Interviewer: What is the target?

Designer: A putative 6-pyruvoyl tetrahydrobiopterin synthase from a viral metagenome, possibly just one domain of it. The site is a helical surface with adjoining loops and strands.

Interviewer: The target sequence is: MIIGRVFHFDAAHHLPKHPGWCKNLHGHTWKVTVEVSGYINTETRMVMDLKDLKALVKGLLDVYDHQCLNDFMSMPTCEFLTLILHDGLQYLLPSGVKMHSIQVQEGEGGYAREEHC

The starting binder, an antibody Fv, is: VH: DVQLQESGPSLVKPSQTLSLTCSVTGDSVILTLLSWIRKFPGNRLEYMGYVLEYIAPGYNPSLKSRISITRDTSKNQYYLDLNSVTTEDTATYYCANLNRGYWGQGTLVTVSA VL: DIVLTQSPATLSVTPGNSVSLSCRASQSINDDVHWYQQKSHESPRLLIKYSSTRASGIPSRFRGRGRGTRFRLSINSVETEDFGMYFCQQSYDKLYTFGGGTKLEIK

Modelled complex:
């Protein structure tokens, strides 16, 4: 069974090695879609409580909210942010629950997705 | 590429603190999590604990009263301290990122009088 | 703790033959099992993640399968470089545990 939540945070970044506009500092509202998988627990009738998933993901995202991503990584692309969040969440999830997918989107534009598996 | 290397003393006396350093070289941006694992004589592996970026470390309950895992982000170094060691703590100690399959080469620590 | 029991403890094989190594979990752990190879004086090398997915650069002769409590690592046409220790590891629980290992040796 797959469950998921959508999150937003605001952060600036720039891509120093980019040949164009992205070289300059700019900001986005980042959209993060998290999906996890597991069996439905027979007592709670849930894979995990969505409130607990919210707390875990917000705990990671609050580090970056209203910050410049370059303070945390040298080349903060959608791809690298997706990988960092995937690996952190994968470890923090409760027993029997694992990452199914994560998608990180720059505003209403481009996105990166790490999926399954 | 990422490389992990353990360093520290190869011999520690009983009741002392075993202190090891894991140094990370290469593209460290792909390491969000570092773990310590030890291999006893006889090939039994034991997961000791982890430190996660910006979050408190987690420890194997059997070691919780004796273990500390810390990070110095300015040096790309991770530290293992194991207090009050006995001869049963003799093992090869590894630092690793298990999610990505990176392991250090391991360092043998012998605890003896 | 989730106990992983590996069998056999030692497996003797002539190069070119195929083998299967067993890992059994003390409770259902879905497919959250990983397989490592460790040769003498080397660090462990990840072979299979999540029961059946080969890690990058691992030859296709290594195959994993299983779900729940019973897992297997198969090596088709064993090569001389394959001899060494093999461990399973679970990530179902944050307290990761390892199996006791299977030694693959030349017959």
């Amino acid at each position: 069974m797959i469950i998921g939540r959508v999150f937003h945070f605001d952060a600036a970044h720039h891509l120093p090695k980019h040949p164009g506009w992205c070289k300059n500092l700019h900001g986005h509202t980042w959209k993060v879609t998290v999906e996890v998988s597991g069996y439905i627990n027979t007592e709670t009738r849930m894979v995990m409580d969505l409130k607990d998933l919210k707390a875990l993901v917000k705990g990671l995202l609050d580090v970056y909210d209203h910050q410049c991503l370059n303070d945390f990584m040298s080349m903060p692309t959608c791809e690298f942010l997706t990988l960092i969040l995937h690996d952190g969440l994968q470890y923090l999830l409760p027993s029997g629950v694992k990452m199914h997918s994560i998608q990180v989107q720059e505003g209403e534009g481009g996105y990166a997705r790490e999926e399954h598996c | 590429d990422v490389q992990l290397q353990e360093s520290g003393p190869s011999l520690v006396k009983p009741s002392q603190t075993l202190s090891l350093t894991c140094s990370v070289t290469g593209d460290s941006v792909i390491l969000t999590l570092l773990s310590w694992i030890r291999k006893f004589p006889g090939n039994r592996l034991e997961y000791m604990g982890y430190v996660l970026e910006y979050i408190a470390p987690g420890y194997n309950p059997s070691l919780k009263s004796r273990i500390s895992i810390t990070r110095d982000t300015s040096k790309n170094q991770y530290y293992l301290d194991l207090n009050s060691v006995t001869t049963e703590d003799t093992a090869t100690y590894y630092c690793a990122n298990l999610n990505r399959g990176y392991w250090g080469q391991g360092t043998l620590v012998t605890v003896s009088a | 703790d989730i106990v992983l029991t590996q069998s056999p403890a030692t497996l003797s094989v002539t190069p070119g033959n195929s083998v299967s190594l067993s890992c059994r979990a003390s409770q259902s752990i879905n497919d959250d099992v990983h397989w490592y190879q460790q040769k003498s004086h080397e660090s462990p090398r990840l072979l299979i993640k999540y029961s059946s997915t080969r890690a990058s650069g691992i030859p296709s002769r290594f195959r994993g399968r299983g779900r729940g409590t019973r897992f297997r690592l198969s090596i088709n046409s064993v090569e001389t470089e394959d001899f060494g220790m093999y461990f399973c590891q679970q990530s179902y629980d944050k307290l990761y545990t390892f199996g006791g290992g299977t030694k693959l040796e030349i017959k």

How should we read the results?

Designer: Every structure and outcome here is a computed prediction, untested by experiment. Binder residues carry HC for heavy chain or LC for light chain, and residues without a prefix are the target's. Numbering runs sequentially along each chain. The parent sequence is the best design so far, against which each variant is compared.

Interviewer: What happens with HC T32P and LC D32F together?

Designer: The variant ranks better and becomes the parent sequence. In CDR-H1, proline keeps threonine's contact with I84 and adds D87. In CDR-L1, phenylalanine trades a salt bridge to K98 for packing against G96, V97 and K98. Broader packing may outweigh the lost charge pair, though neither mutation can be credited separately.

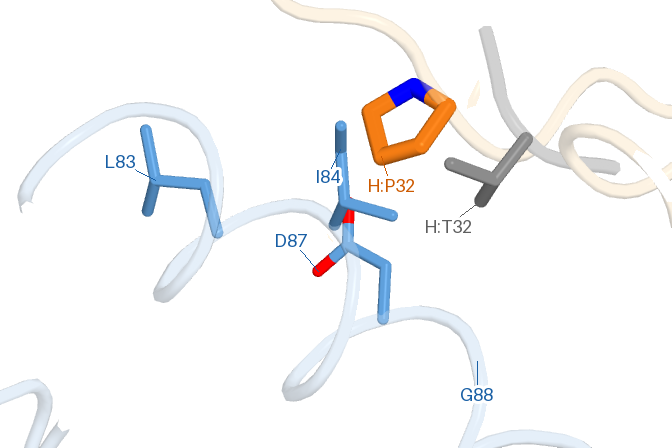
HC T32P near target L83, I84, D87 and G88, with the old side chain gray, the new one orange and target residues blue. These views use one predicted model apiece and draw its polar contacts as dashes; the description keeps to bonds found in a majority of the models.

Interviewer: And HC Y54R with LC F32Y?

Designer: Predicted binding is far weaker, so the parent sequence stays. HC Y54, in CDR-H2, lies against nonpolar V63 and F72, an unpromising place for a charge, while tyrosine adds a hydroxyl to the ring beside G96, V97 and K98. No reliable pose emerges to show which matters.

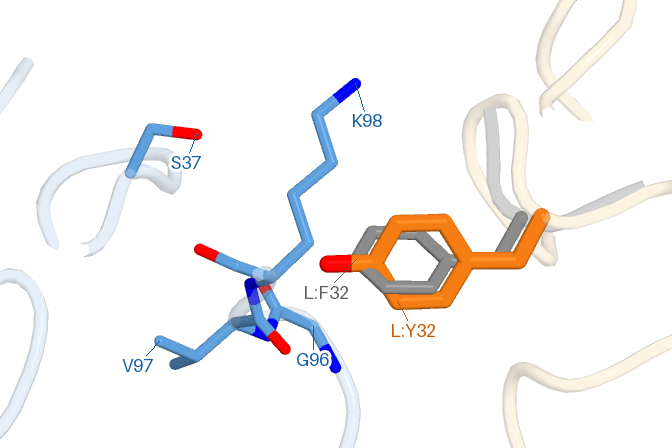
LC F32Y with target S37, G96, V97 and K98.

Interviewer: What does HC L31I do?

Designer: It ranks about the same and is not kept. Neither side chain makes steady contact with the target from this CDR-H1 position.

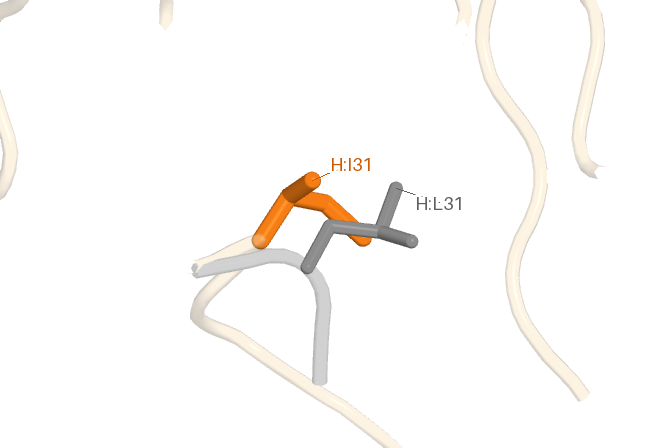
HC L31I, with no target residue close enough to draw.

Interviewer: How about HC L33S, in the same loop?

Designer: Computed binding goes up, and the mutation carries forward. Leucine rests on Y91, whereas serine sits against D87 and hydrogen-bonds to it. HC S35 also gains a hydrogen bond to Y91. A small hydroxyl side chain seems to suit the carboxylate while leaving room for neighbours to engage the tyrosine.

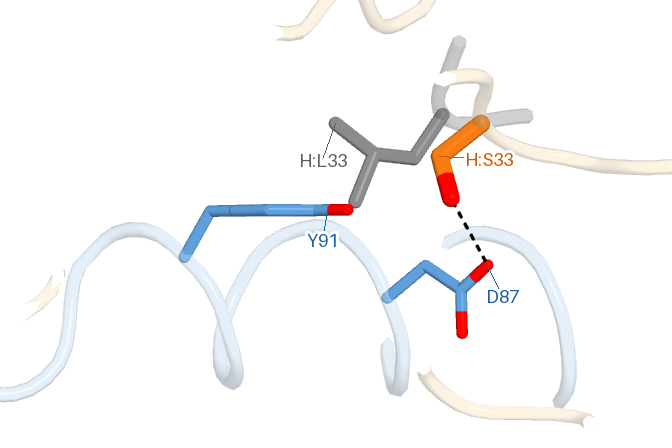
HC L33S beside target D87 and Y91.

Interviewer: What comes of HC N97R plus LC Y92Q?

Designer: That pair ranks far worse and is dropped. In CDR-H3, asparagine hydrogen-bonds to D87, but arginine only grazes Y91, despite a charge that could complement aspartate. In CDR-L3, glutamine retains the backbone hydrogen bond with G96 and adds one to S95, but loses the ring's packing on both. Either loss could be responsible.

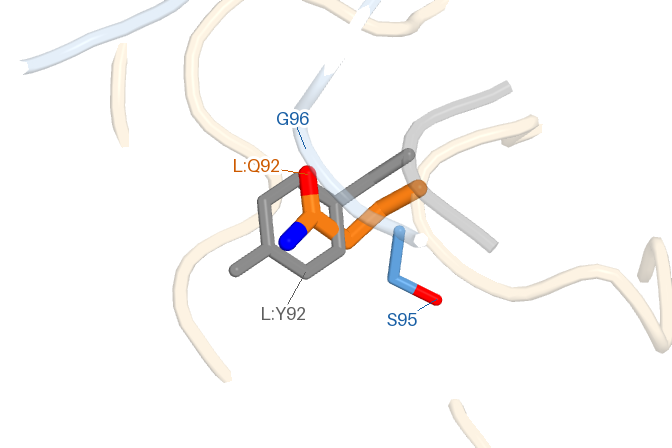
LC Y92Q next to target S95 and G96.

Interviewer: Suppose we combine HC I30T, LC N30D, LC F32S and LC S51A.

Designer: Predicted binding is essentially unchanged, and the parent sequence stands. HC T30 and LC S32 only brush F80 and K98, where the larger residues pack. LC D30 still meets Y39, and LC position 51 makes no steady contact either way. Gains elsewhere, including a hydrogen bond from LC D93 to S95, may offset the losses.

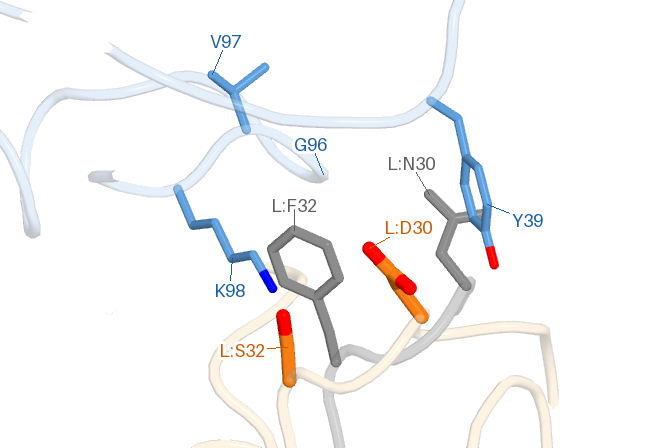
LC N30D and LC F32S with target Y39, G96, V97 and K98.

Interviewer: What about HC S33K?

Designer: Computed binding goes down sharply, so serine stays. Lysine could in principle pair with D87, yet the variant has no dependable pose. The space serine occupies is probably too tight for it.

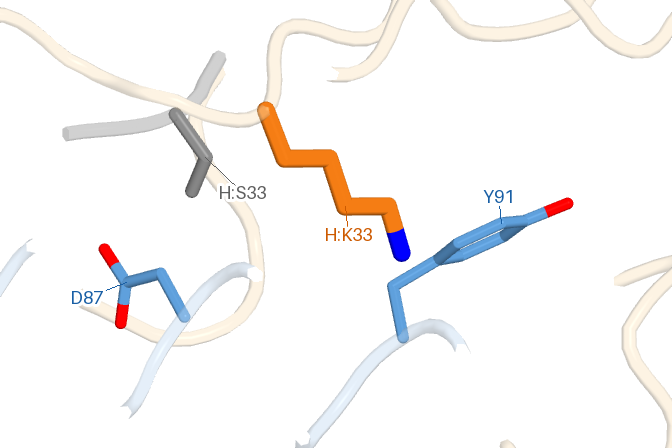
HC S33K near target D87 and Y91.

Interviewer: And HC I55G, in CDR-H2?

Designer: This ranks better, giving a new parent sequence. Isoleucine lies against L60, G88 and L92, while glycine makes no steady contact. HC E53 gains packing on I84, but HC N97 loses its bond to D87. The contacts don't explain the improvement, though glycine may let the loop settle more comfortably.

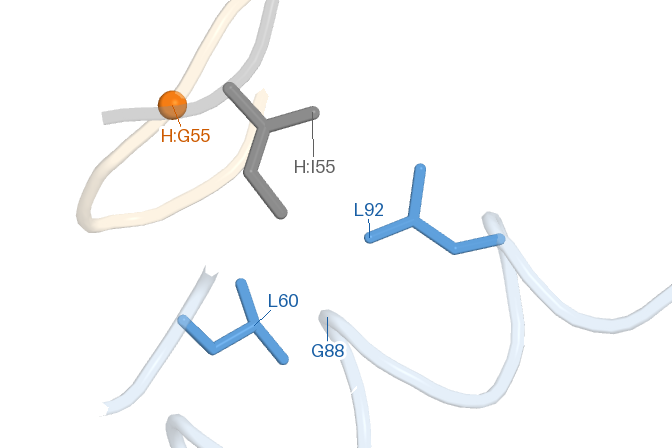
HC I55G with target L60, G88 and L92.

Interviewer: How does HC E53Y fare?

Designer: Predicted binding is stronger, and the tyrosine is kept. Both side chains lie on F80 and I84, but an aromatic ring probably suits that hydrophobic patch better than a carboxylate, which is costly to shield from water. The bond from HC N97 to D87 returns, although LC D31 loses its salt bridge to K98.

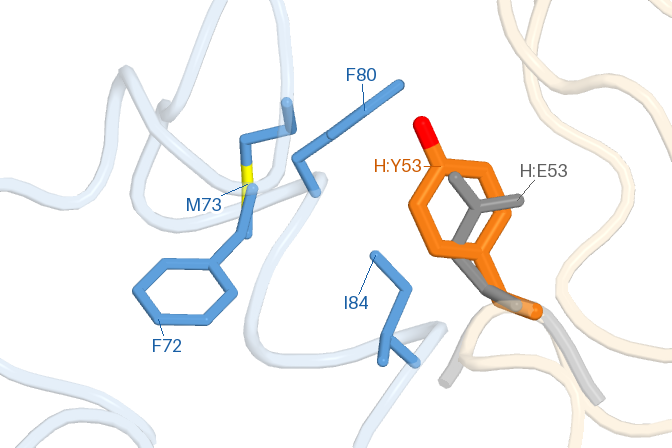
HC E53Y among target F72, M73, F80 and I84.

Interviewer: What is the effect of HC S33N?

Designer: It ranks far worse and is discarded. Asparagine touches Y91 instead of bonding to D87, and HC N97 and HC N99 lose their hydrogen bonds to D87 too. Since leucine and lysine also trail serine, polarity alone seems insufficient here, and small size probably matters.

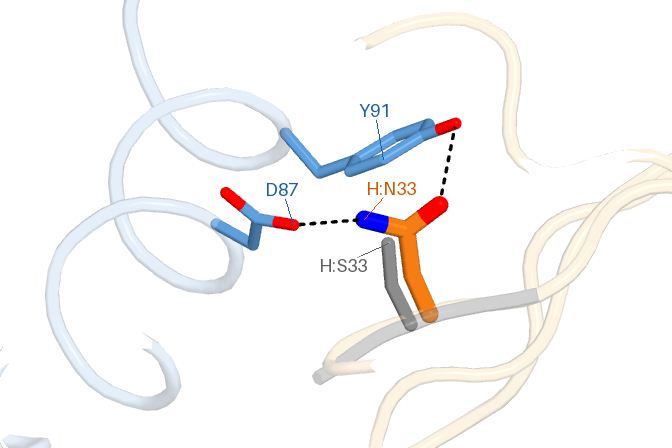
HC S33N beside target D87 and Y91.

Interviewer: And HC N99L, in CDR-H3?

Designer: Computed binding holds level, so the parent sequence keeps asparagine. Leucine exchanges a hydrogen bond to D87 for packing on D87, Q90 and Y91, and HC R100 gains a hydrogen bond to H86. It looks like an even trade.

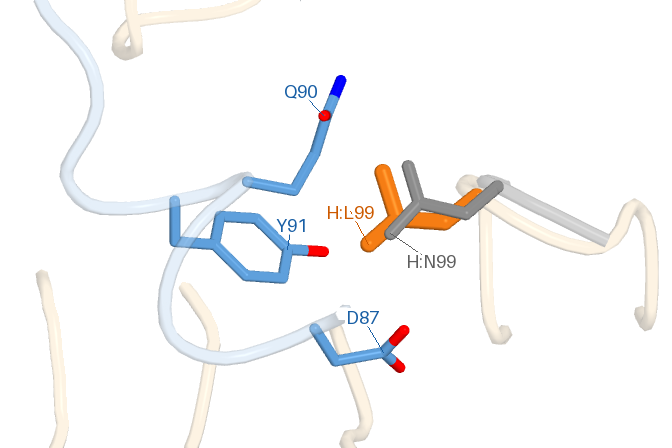
HC N99L with target D87, Q90 and Y91.

Interviewer: What does HC P57S do?

Designer: The ranking hardly moves, and proline remains. Neither residue engages the target steadily from this part of CDR-H2.

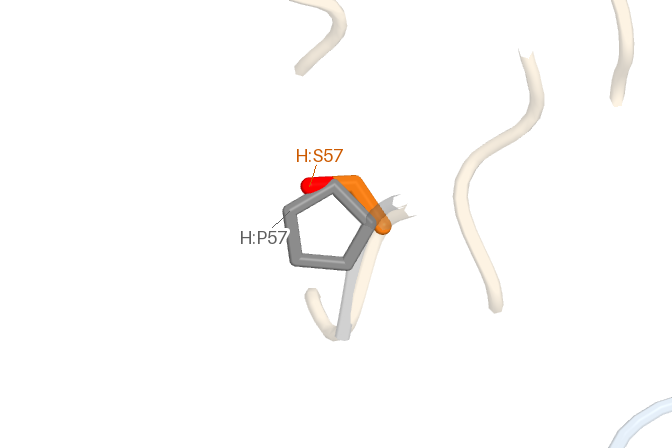
HC P57S, with no target residue near enough to show.

Interviewer: What about HC R100D together with LC Y50R?

Designer: Predicted binding is much weaker, and both are dropped. HC R100 forms salt bridges with D87 and E114, which aspartate should repel. In CDR-L2, arginine replaces a ring resting on K98, bringing two positive charges together. Either repulsion could account for it, but there is no trustworthy pose to inspect.

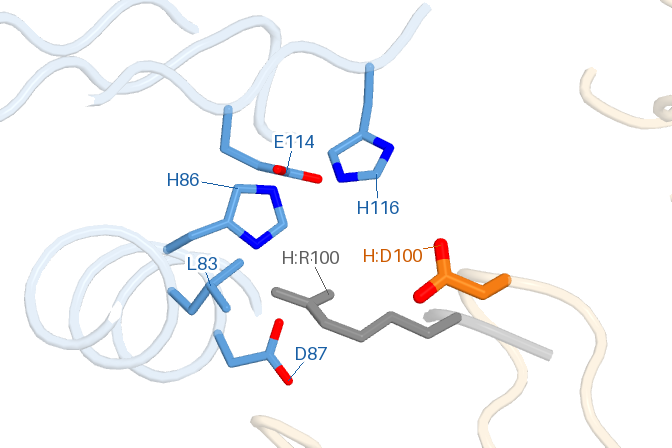
HC R100D near target L83, H86, D87, E114 and H116.

Interviewer: How do HC P32L, LC D31A, LC Y92F and LC Y96H do together?

Designer: They rank far worse, leaving the parent sequence in place. HC L32 loses proline's contacts with L83, I84 and D87, LC H96 loses Y91, and LC A31 loses a faint touch on Y39 and K98. LC F92 preserves tyrosine's contacts. The pose shifts, breaking the hydrogen bonds from HC S33 to D87 and HC S35 to Y91. Disruption around the helix is the likely cause, but no single mutation can be blamed.

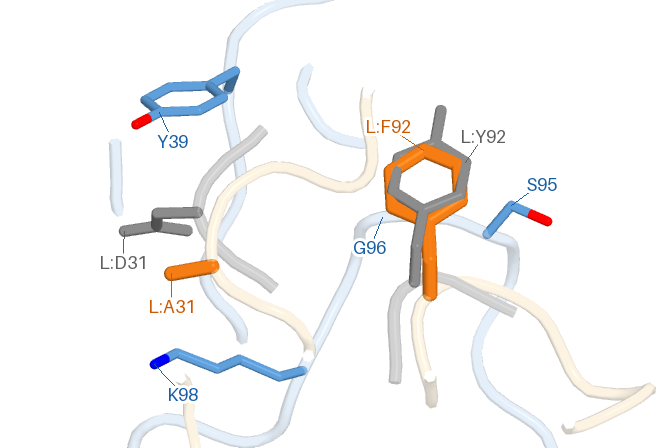
LC Y92F and LC D31A with target Y39, S95, G96 and K98.

Interviewer: And LC Y92L alone?

Designer: Computed binding goes down, so tyrosine stays. Leucine keeps the packing and backbone hydrogen bond with G96 but misses S95, and LC K94 loses contact with Y91. Since phenylalanine covers both loop residues and glutamine packs on neither, a flat ring seems the best fit.

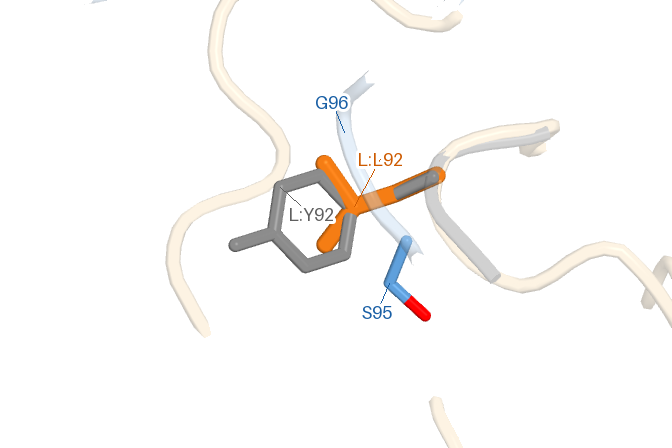
LC Y92L next to target S95 and G96.

Interviewer: What happens with HC I30S, HC L31I, HC Y54G and HC N99L?

Designer: The variant ranks better, and all four carry forward. HC S30 still meets F80, which HC I31 now brushes. Glycine gives up tyrosine's packing on M73 and I84, and HC L99 again trades its hydrogen bond for packing on D87, Q90 and Y91. HC R100 bonds to H86, and LC D31 regains its salt bridge with K98. HC L31I and HC N99L are each neutral alone, so the gain may come from the other two or from the combination.

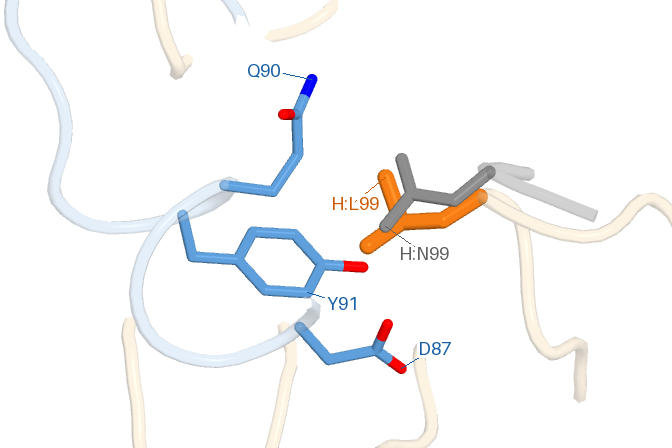
HC N99L against target D87, Q90 and Y91.

Interviewer: Which design is best overall?

Designer: That last variant, which ranks far better than the start and has a confidently predicted interface. Its sequence is: VH: DVQLQESGPSLVKPSQTLSLTCSVTGDSVSIPSLSWIRKFPGNRLEYMGYVLYGGAPGYNPSLKSRISITRDTSKNQYYLDLNSVTTEDTATYYCANLLRGYWGQGTLVTVSA VL: DIVLTQSPATLSVTPGNSVSLSCRASQSINDFVHWYQQKSHESPRLLIKYSSTRASGIPSRFRGRGRGTRFRLSINSVETEDFGMYFCQQSYDKLYTFGGGTKLEIK

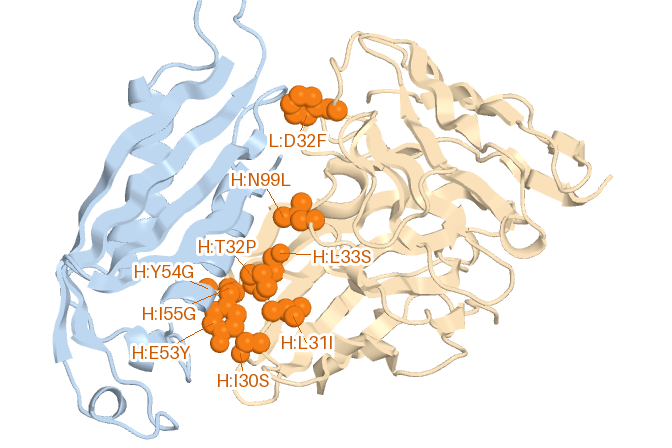
The whole final complex, with the target pale blue, the binder pale orange and side chains that differ from the start as orange spheres.

Interviewer: So what does this target want from a binder?

Designer: The predictions favor a close fit around D87 and Y91. D87 takes hydrogen bonds from small HC S33 and from HC N97, while positively charged HC R100 bridges it and E114. Y91 takes a hydrogen bond from HC S35 and packing from HC Y50, HC L52, HC L99 and LC Y96.

Nearby, they favor aromatic HC Y53 on M73, F80 and I84, with compact HC P32 against the helix and glycines at HC positions 54 and 55. The S95 and G96 loop prefers a ring at LC position 92. LC D31, LC F32 and LC Y50 surround K98, though the phenylalanine appears replaceable.

They argue against anything larger than serine at HC position 33, a carboxylate on the hydrophobic patch and, less certainly, like charges facing D87, E114 or K98.